A nanobody against a LuxR-related regulator

A phenylalanine on a helix of the Escherichia LuxR C-terminal-related transcriptional regulator lies at the centre of the site considered here, surrounded by a tyrosine, a leucine, a glutamine and charges of both signs. The binder is a nanobody of 115 residues. All structures, and all gains, losses and neutral effects, are computed rather than measured.

Target sequence: MSNEQKTCYIRARIKEHDITAHAWISLSLTDAECDVLELLIKGYTVTQISRFRDRSPKTVSTQKYQIYKKLEIRNDTTFWLDFSLSPYVKIIFMHQNKSVNGVLPLHYK

Starting nanobody: QLQLVESGGGLVQAGGSMRLSCAASRNIGDYFLGWHRQAPGKQRELVAKIVGDYARYADSVKGRFTISRDNTKNTVYLQMNSLKVEDTAVYYCAAEDPSTTEEYWGQGTQVTVSS

Here is the predicted structure of the unmutated complex.
Amino acid sequence: MSNEQKTCYIRARIKEHDITAHAWISLSLTDAECDVLELLIKGYTVTQISRFRDRSPKTVSTQKYQIYKKLEIRNDTTFWLDFSLSPYVKIIFMHQNKSVNGVLPLHYK
Amino acid sequence: QLQLVESGGGLVQAGGSMRLSCAASRNIGDYFLGWHRQAPGKQRELVAKIVGDYARYADSVKGRFTISRDNTKNTVYLQMNSLKVEDTAVYYCAAEDPSTTEEYWGQGTQVTVSS
Repeated sequence: MSNEQKTCYIRARIKEHDITAHAWISLSLTDAECDVLELLIKGYTVTQISRFRDRSPKTVSTQKYQIYKKLEIRNDTTFWLDFSLSPYVKIIFMHQNKSVNGVLPLHYK
Repeated sequence: QLQLVESGGGLVQAGGSMRLSCAASRNIGDYFLGWHRQAPGKQRELVAKIVGDYARYADSVKGRFTISRDNTKNTVYLQMNSLKVEDTAVYYCAAEDPSTTEEYWGQGTQVTVSS
């Protein structure tokens, strides 16, 4: 089978730390799963996501479960560790006040 | 008490562009923010919503409309491009407090797209 599925890309500003996260997910997430994942990365709860997306909490919980299964995330407590270590995720953090050329930073000082 | 005031509406020719603004009376940084519209004889419908920097759109406006916000000005924007006659409606700004579910609505601004 050819690899025709596009990469899910997420850009999330984390202003409490002056950082922008960039994440590329090489797995085939549905559009809804990609949207839910973006909101999870931004720190929103299932209840908040369900209200923003106009979906039931059960629907959002199911989408979250599928994301966790696909990305090998064990639970909420381990979310960031497992997400960052997932073989399907490339993640880069950029400082807002840094000397990079407006592209992704090469390293974190 | 949160008040929302829309501005920027008016008459525009089909294919044209228009930018709506919604000024909030206080900080709205954590709120779910959005634009809805109601055409004559139709029910009010979602146009666009934003929380943080994540936005979602109605299918009928995807690729043509962009919601954005400026938290330093407590303002939400709707950039409308490639306008069609069917975009003619009263556009309402809406805000929802995600912790209380309380909703706030502006009084609306008329957008008329002429062929």

Numbering runs sequentially along each chain, with no antibody scheme. Each mutant is made from, and compared with, the best design so far, called the incumbent.

I50->E + P98->D is predicted to destabilize the complex. Binder I50 in CDR2 only grazes target F52, as P98 in CDR3 does target Q48 and R51. The mutant cannot be placed reliably on the target, and these marginal contacts do not explain why.

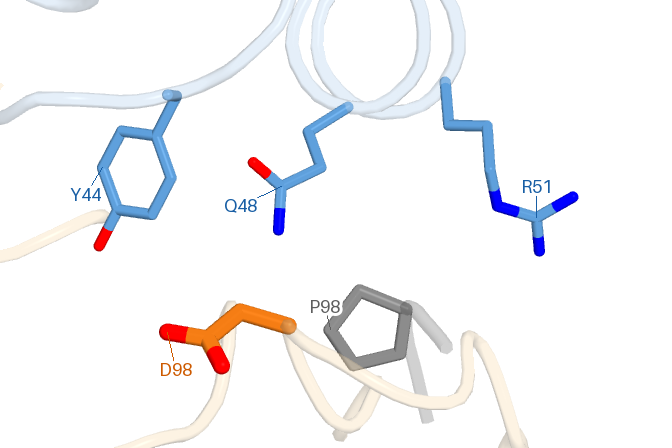
P98->D near target Y44, Q48 and R51, with the old side chain gray, the new one orange and target residues blue. Each close-up shows one of several predicted models, with close polar atoms joined by dashes; the text follows the consensus of the predictions, so the two can differ.

V51->F gives a predicted loss. This CDR2 valine rests against target Y44 and F52. No dependable pose emerges with phenylalanine, suggesting that the space beside these rings is too small for another.

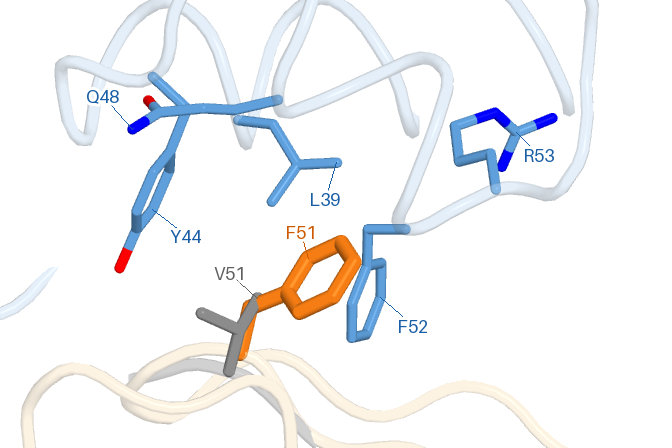
V51->F laid onto the earlier pose, near target Y44 and F52.

For F32->Y + T101->D, the predicted effect is negative. Binder F32 in CDR1 lies against target Q48, R51 and F52, while T101 in CDR3 touches that same arginine. Added polarity may disturb this packing, but the mutant's placement is uncertain and the substitutions are not separated.

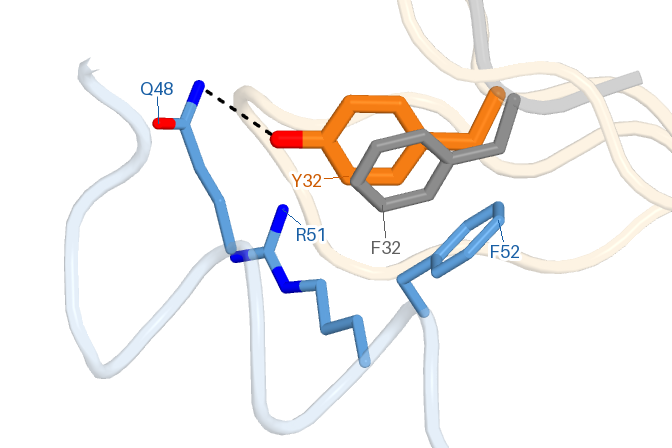
F32->Y beside target Q48, R51 and F52.

Y54->K is predicted to destabilize the complex. The CDR2 tyrosine covers target D35, E38, L39 and F52 and hydrogen-bonds to D35. Lysine would complement the acids, yet yields no convincing pose, probably because a flexible chain cannot replace a broad ring.

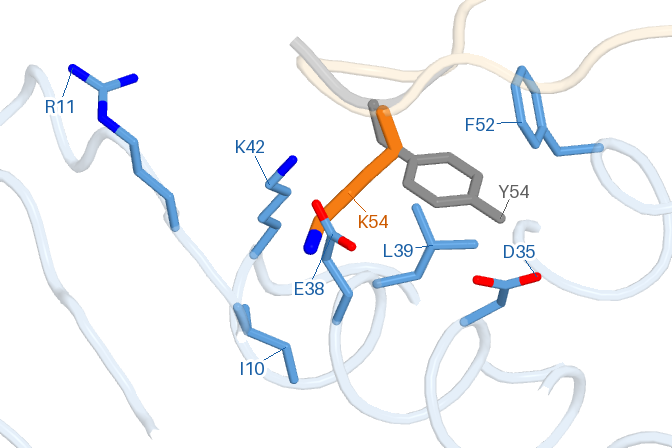
Y54->K laid onto the earlier pose, near target D35, E38, L39 and F52.

G52->E brings a large predicted gain. The CDR2 glycine scarcely reaches target Y44, whereas glutamate lies along target K42 and Y44, forming a salt bridge with the lysine and a hydrogen bond with the tyrosine. Its length and charge both appear to suit this patch. The mutant becomes the incumbent.

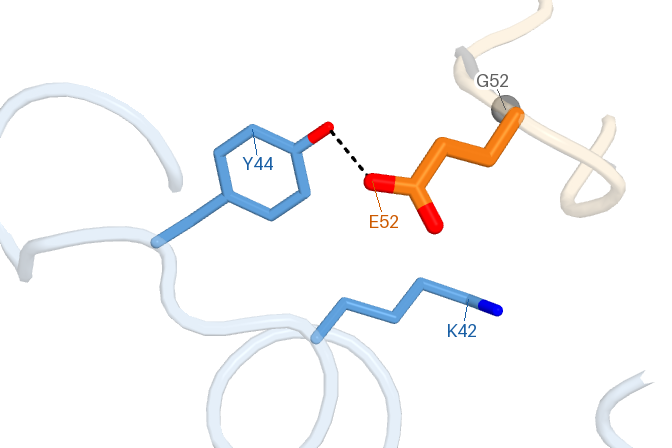
G52->E beside target K42 and Y44.

With E52->Y, the predicted effect is strongly negative. The salt bridge to target K42 is forfeited, and the binding geometry becomes uncertain. Tyrosine can hydrogen-bond, but is presumably too bulky, besides lacking the charge.

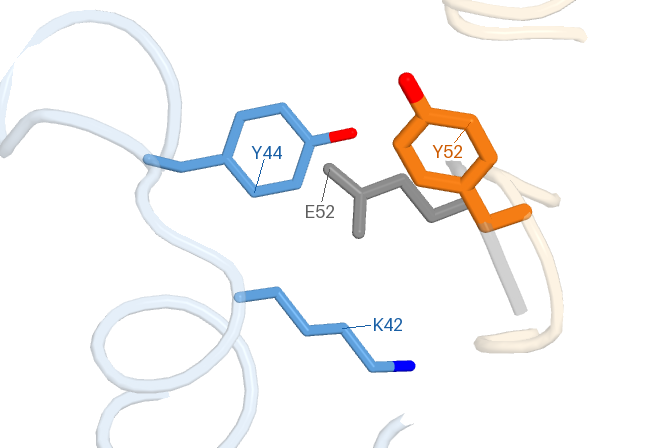
E52->Y beside target K42 and Y44.

F32->V + K49->N produces a large predicted loss. In the incumbent, F32 contacts target Y44, Q48 and F52. Binder K49 in CDR2 leans on target F52, hydrogen-bonds to the backbone of R51 and F52, and pairs with target D54. The shorter replacements probably cannot reach as far, though no reliable pose is available to show it.

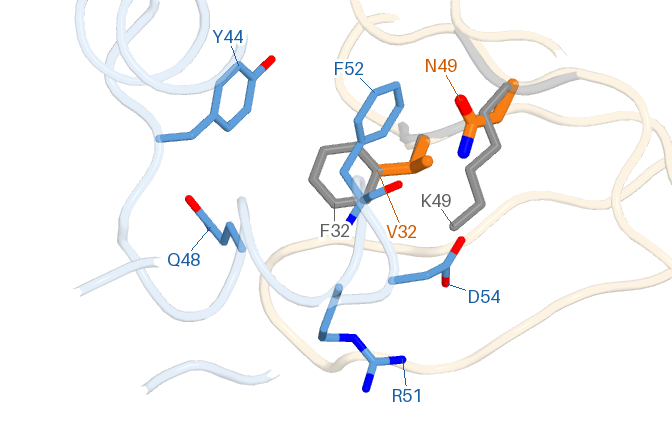
F32->V + K49->N laid onto the earlier pose, near target Q48, R51, F52 and D54.

K49->D + Y54->N is predicted to destabilize the complex severely. An acid replaces the lysine paired with target D54, and the ring covering target L39 and F52 disappears. Repulsion, lost packing or both could explain why the model finds no clear placement.

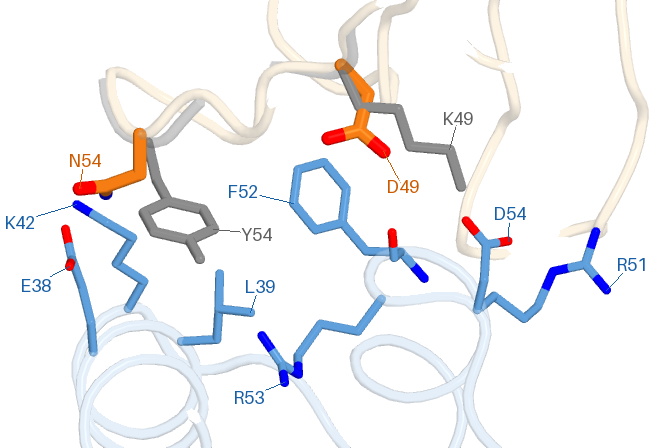
K49->D + Y54->N laid onto the earlier pose, near target L39, F52 and D54.

A large predicted loss follows E52->V + Y54->P. The binder gives up the side chains that pair with target K42 and hydrogen-bond to Y44 and D35, and its pose is unresolved. Proline may also distort CDR2, but neither substitution can be singled out.

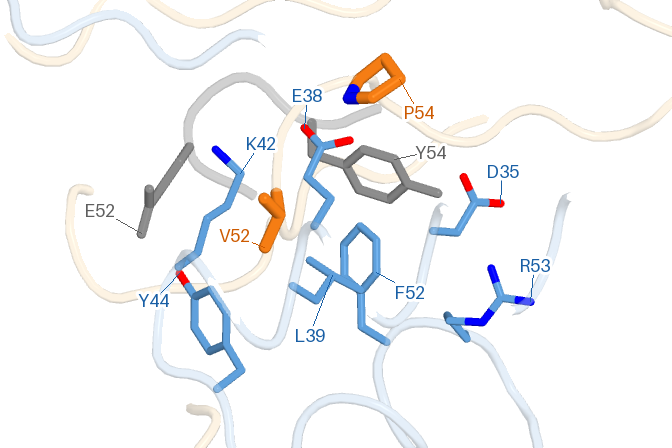
E52->V + Y54->P laid onto the earlier pose, near target D35, K42, Y44 and F52.

P98->I + T101->A is predicted to stabilize the complex. Isoleucine retains the proline's packing and backbone hydrogen bond with target Q48, and adds contact with target Y44 and a backbone hydrogen bond to R51. Alanine touches target R51, as threonine does. Elsewhere, binder F32 loses contact with Y44, and binder E103 its salt bridge to R51. A larger hydrophobic side chain on a less constrained backbone plausibly compensates, although the credit belongs to the pair. Both substitutions pass into the incumbent.

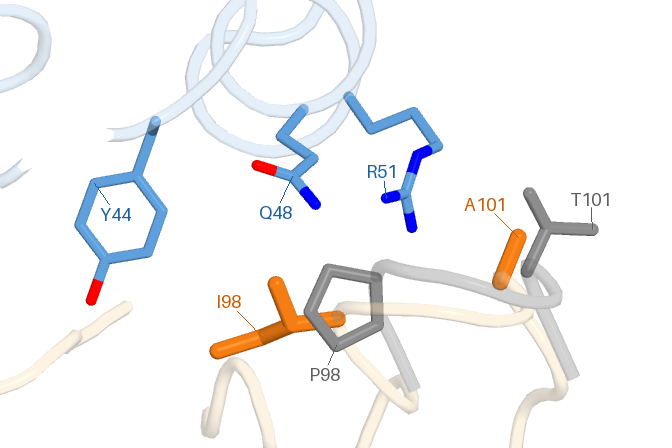
P98->I + T101->A beside target Y44, Q48 and R51.

The predicted effect of E96->D is neutral. The shorter CDR3 acid keeps the salt bridge to target R51 but no longer packs against it, while binder F32 regains contact with target Y44. Charge seems to matter more than length here. The incumbent keeps E96.

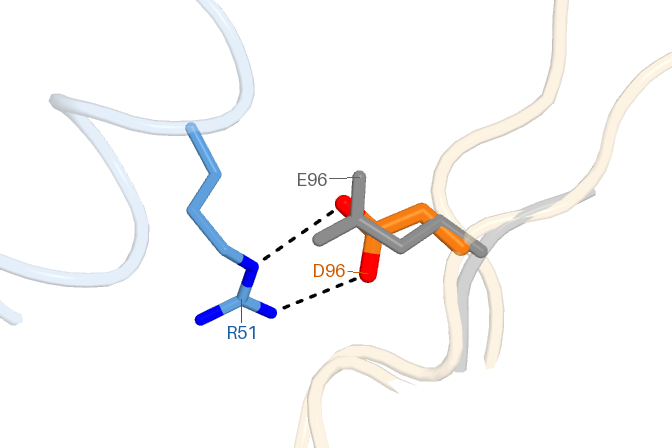
E96->D beside target R51.

S99->R leaves predicted stability about the same. Neither side chain makes a lasting contact with the target from this CDR3 position, which probably explains the tolerance. Serine stays.

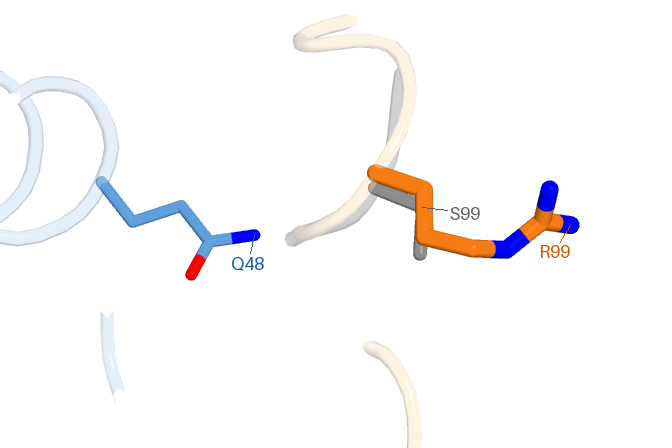
S99->R with target Q48 nearby.

For F32->R + D53->G, the predicted loss is large. Binder F32 sits against target Q48 and F52, and D53 in CDR2 forms salt bridges with target R11 and K42, despite lying near the like charge of target E38. The mutant has no trustworthy pose. Putting a charge into a packed position could be responsible, as could removing the bridges.

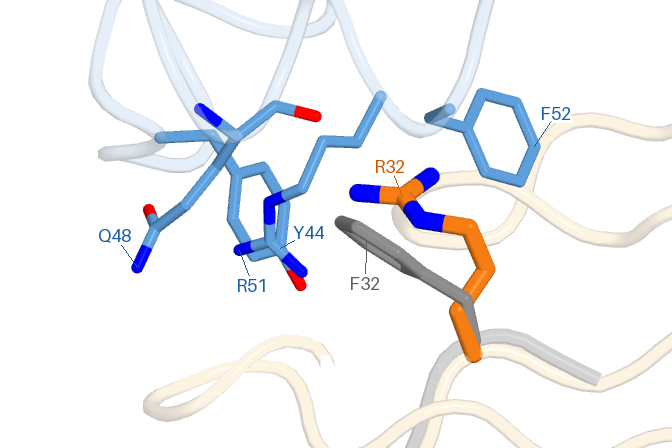
F32->R laid onto the earlier pose, near target Y44, Q48, R51 and F52.

A101->D is predicted to destabilize the complex. Aspartate preserves the alanine's contact with target R51 and even adds a salt bridge, so the contacts alone do not explain the result. Binder E96 already pairs with that arginine, and another carboxylate may not repay the cost of shedding its water.

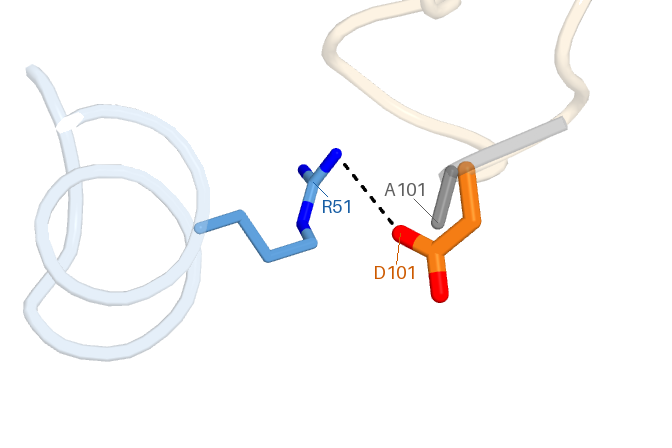
A101->D beside target R51.

The predicted effect of G29->E + Y54->F is positive. In CDR1, where glycine has no stable contact, glutamate forms a salt bridge with target K15. Phenylalanine loses the tyrosine's hydrogen bond to target D35 but still covers D35, E38, L39 and F52. The hydroxyl thus appears dispensable, although the gain cannot be assigned to either substitution alone. This mutant becomes the incumbent.

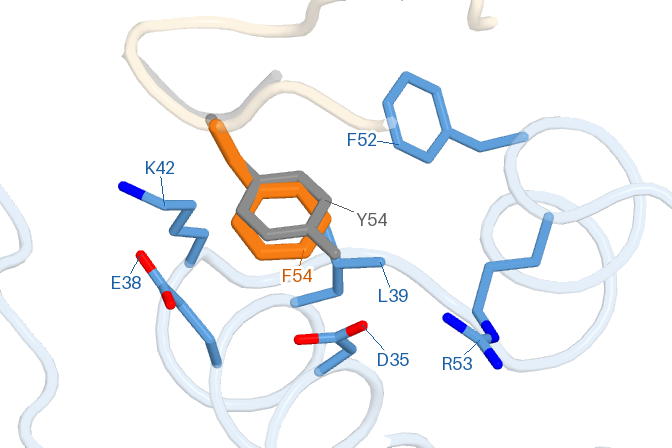
Y54->F beside target D35, E38, L39 and F52.

D97->L gives neither a predicted gain nor a loss to speak of. Both side chains merely brush target R51 from CDR3, apparently too lightly for their different chemistry to count. The incumbent retains aspartate.

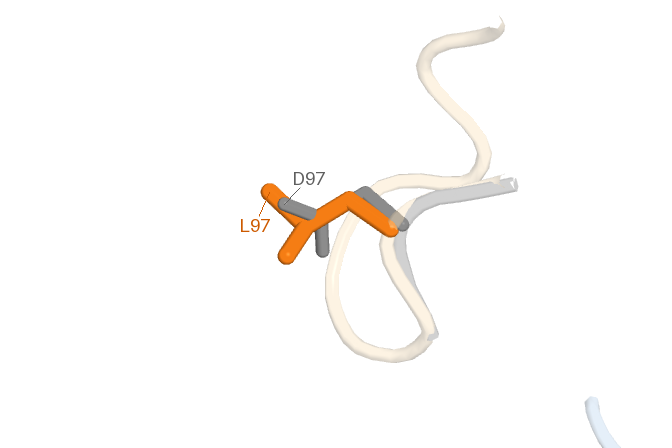
D97->L, with no target residue close enough to be drawn.

K49->V is predicted to destabilize the complex greatly. Valine can supply neither the lysine's hydrogen bonds to the target backbone at R51 and F52 nor its salt bridge to target D54, and no credible pose remains. This single substitution isolates the lysine's importance, which probably rests on both reach and positive charge.

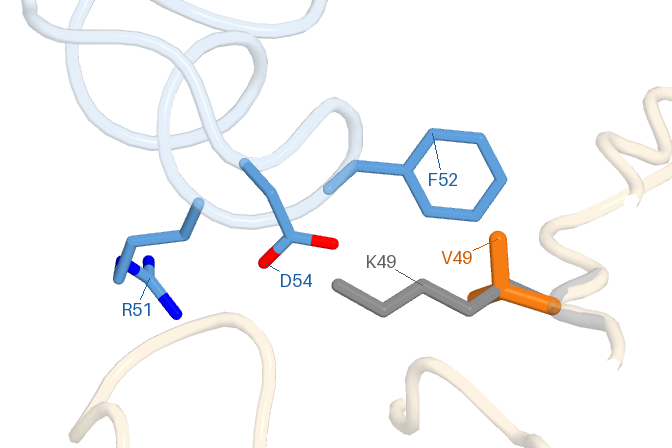
K49->V laid onto the earlier pose, near target R51, F52 and D54.

The best design of the series carries G29->E + G52->E + Y54->F + P98->I + T101->A. It shows a large predicted gain over the start, and its interface is modelled with confidence.

Final nanobody: QLQLVESGGGLVQAGGSMRLSCAASRNIEDYFLGWHRQAPGKQRELVAKIVEDFARYADSVKGRFTISRDNTKNTVYLQMNSLKVEDTAVYYCAAEDISTAEEYWGQGTQVTVSS

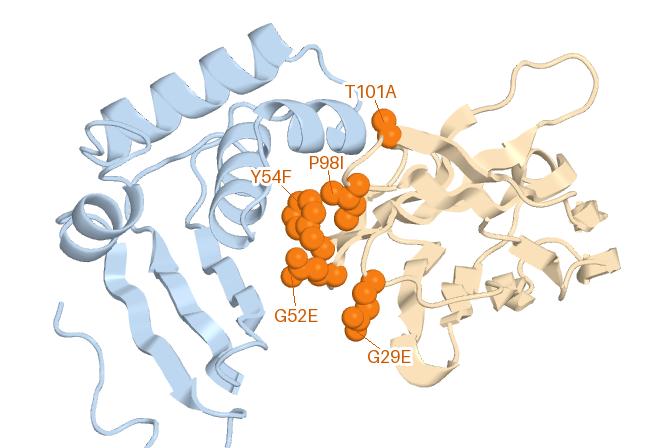
The whole final complex, with the target pale blue, the binder pale orange and side chains that differ from the start as orange spheres.

The predictions favor a binder that surrounds target F52 with nonpolar packing and matches the charges around it. CDR2 carries most of the interface, with lysine at 49 for the target backbone and D54, compact valine at 51, glutamate at 52 for target K42 and Y44, and an aromatic ring at 54. Binder D53 adds salt bridges to target R11 and K42, and binder R56 to target D54. In CDR1, the favored design keeps phenylalanine at 32 and offers an acid at 29 to target K15. In CDR3, it combines isoleucine at 98 and alanine at 101 with an acid at 96, where either length serves target R51.

Binder positions 97 and 99 tolerate the substitutions tried. The predictions argue against shortening the lysine at 49, placing rings at 51 or 52, removing the ring at 54, or adding an acid at 101, even though it can form a salt bridge. Replacing binder F32 also looks unfavorable, though that evidence comes only from double mutants.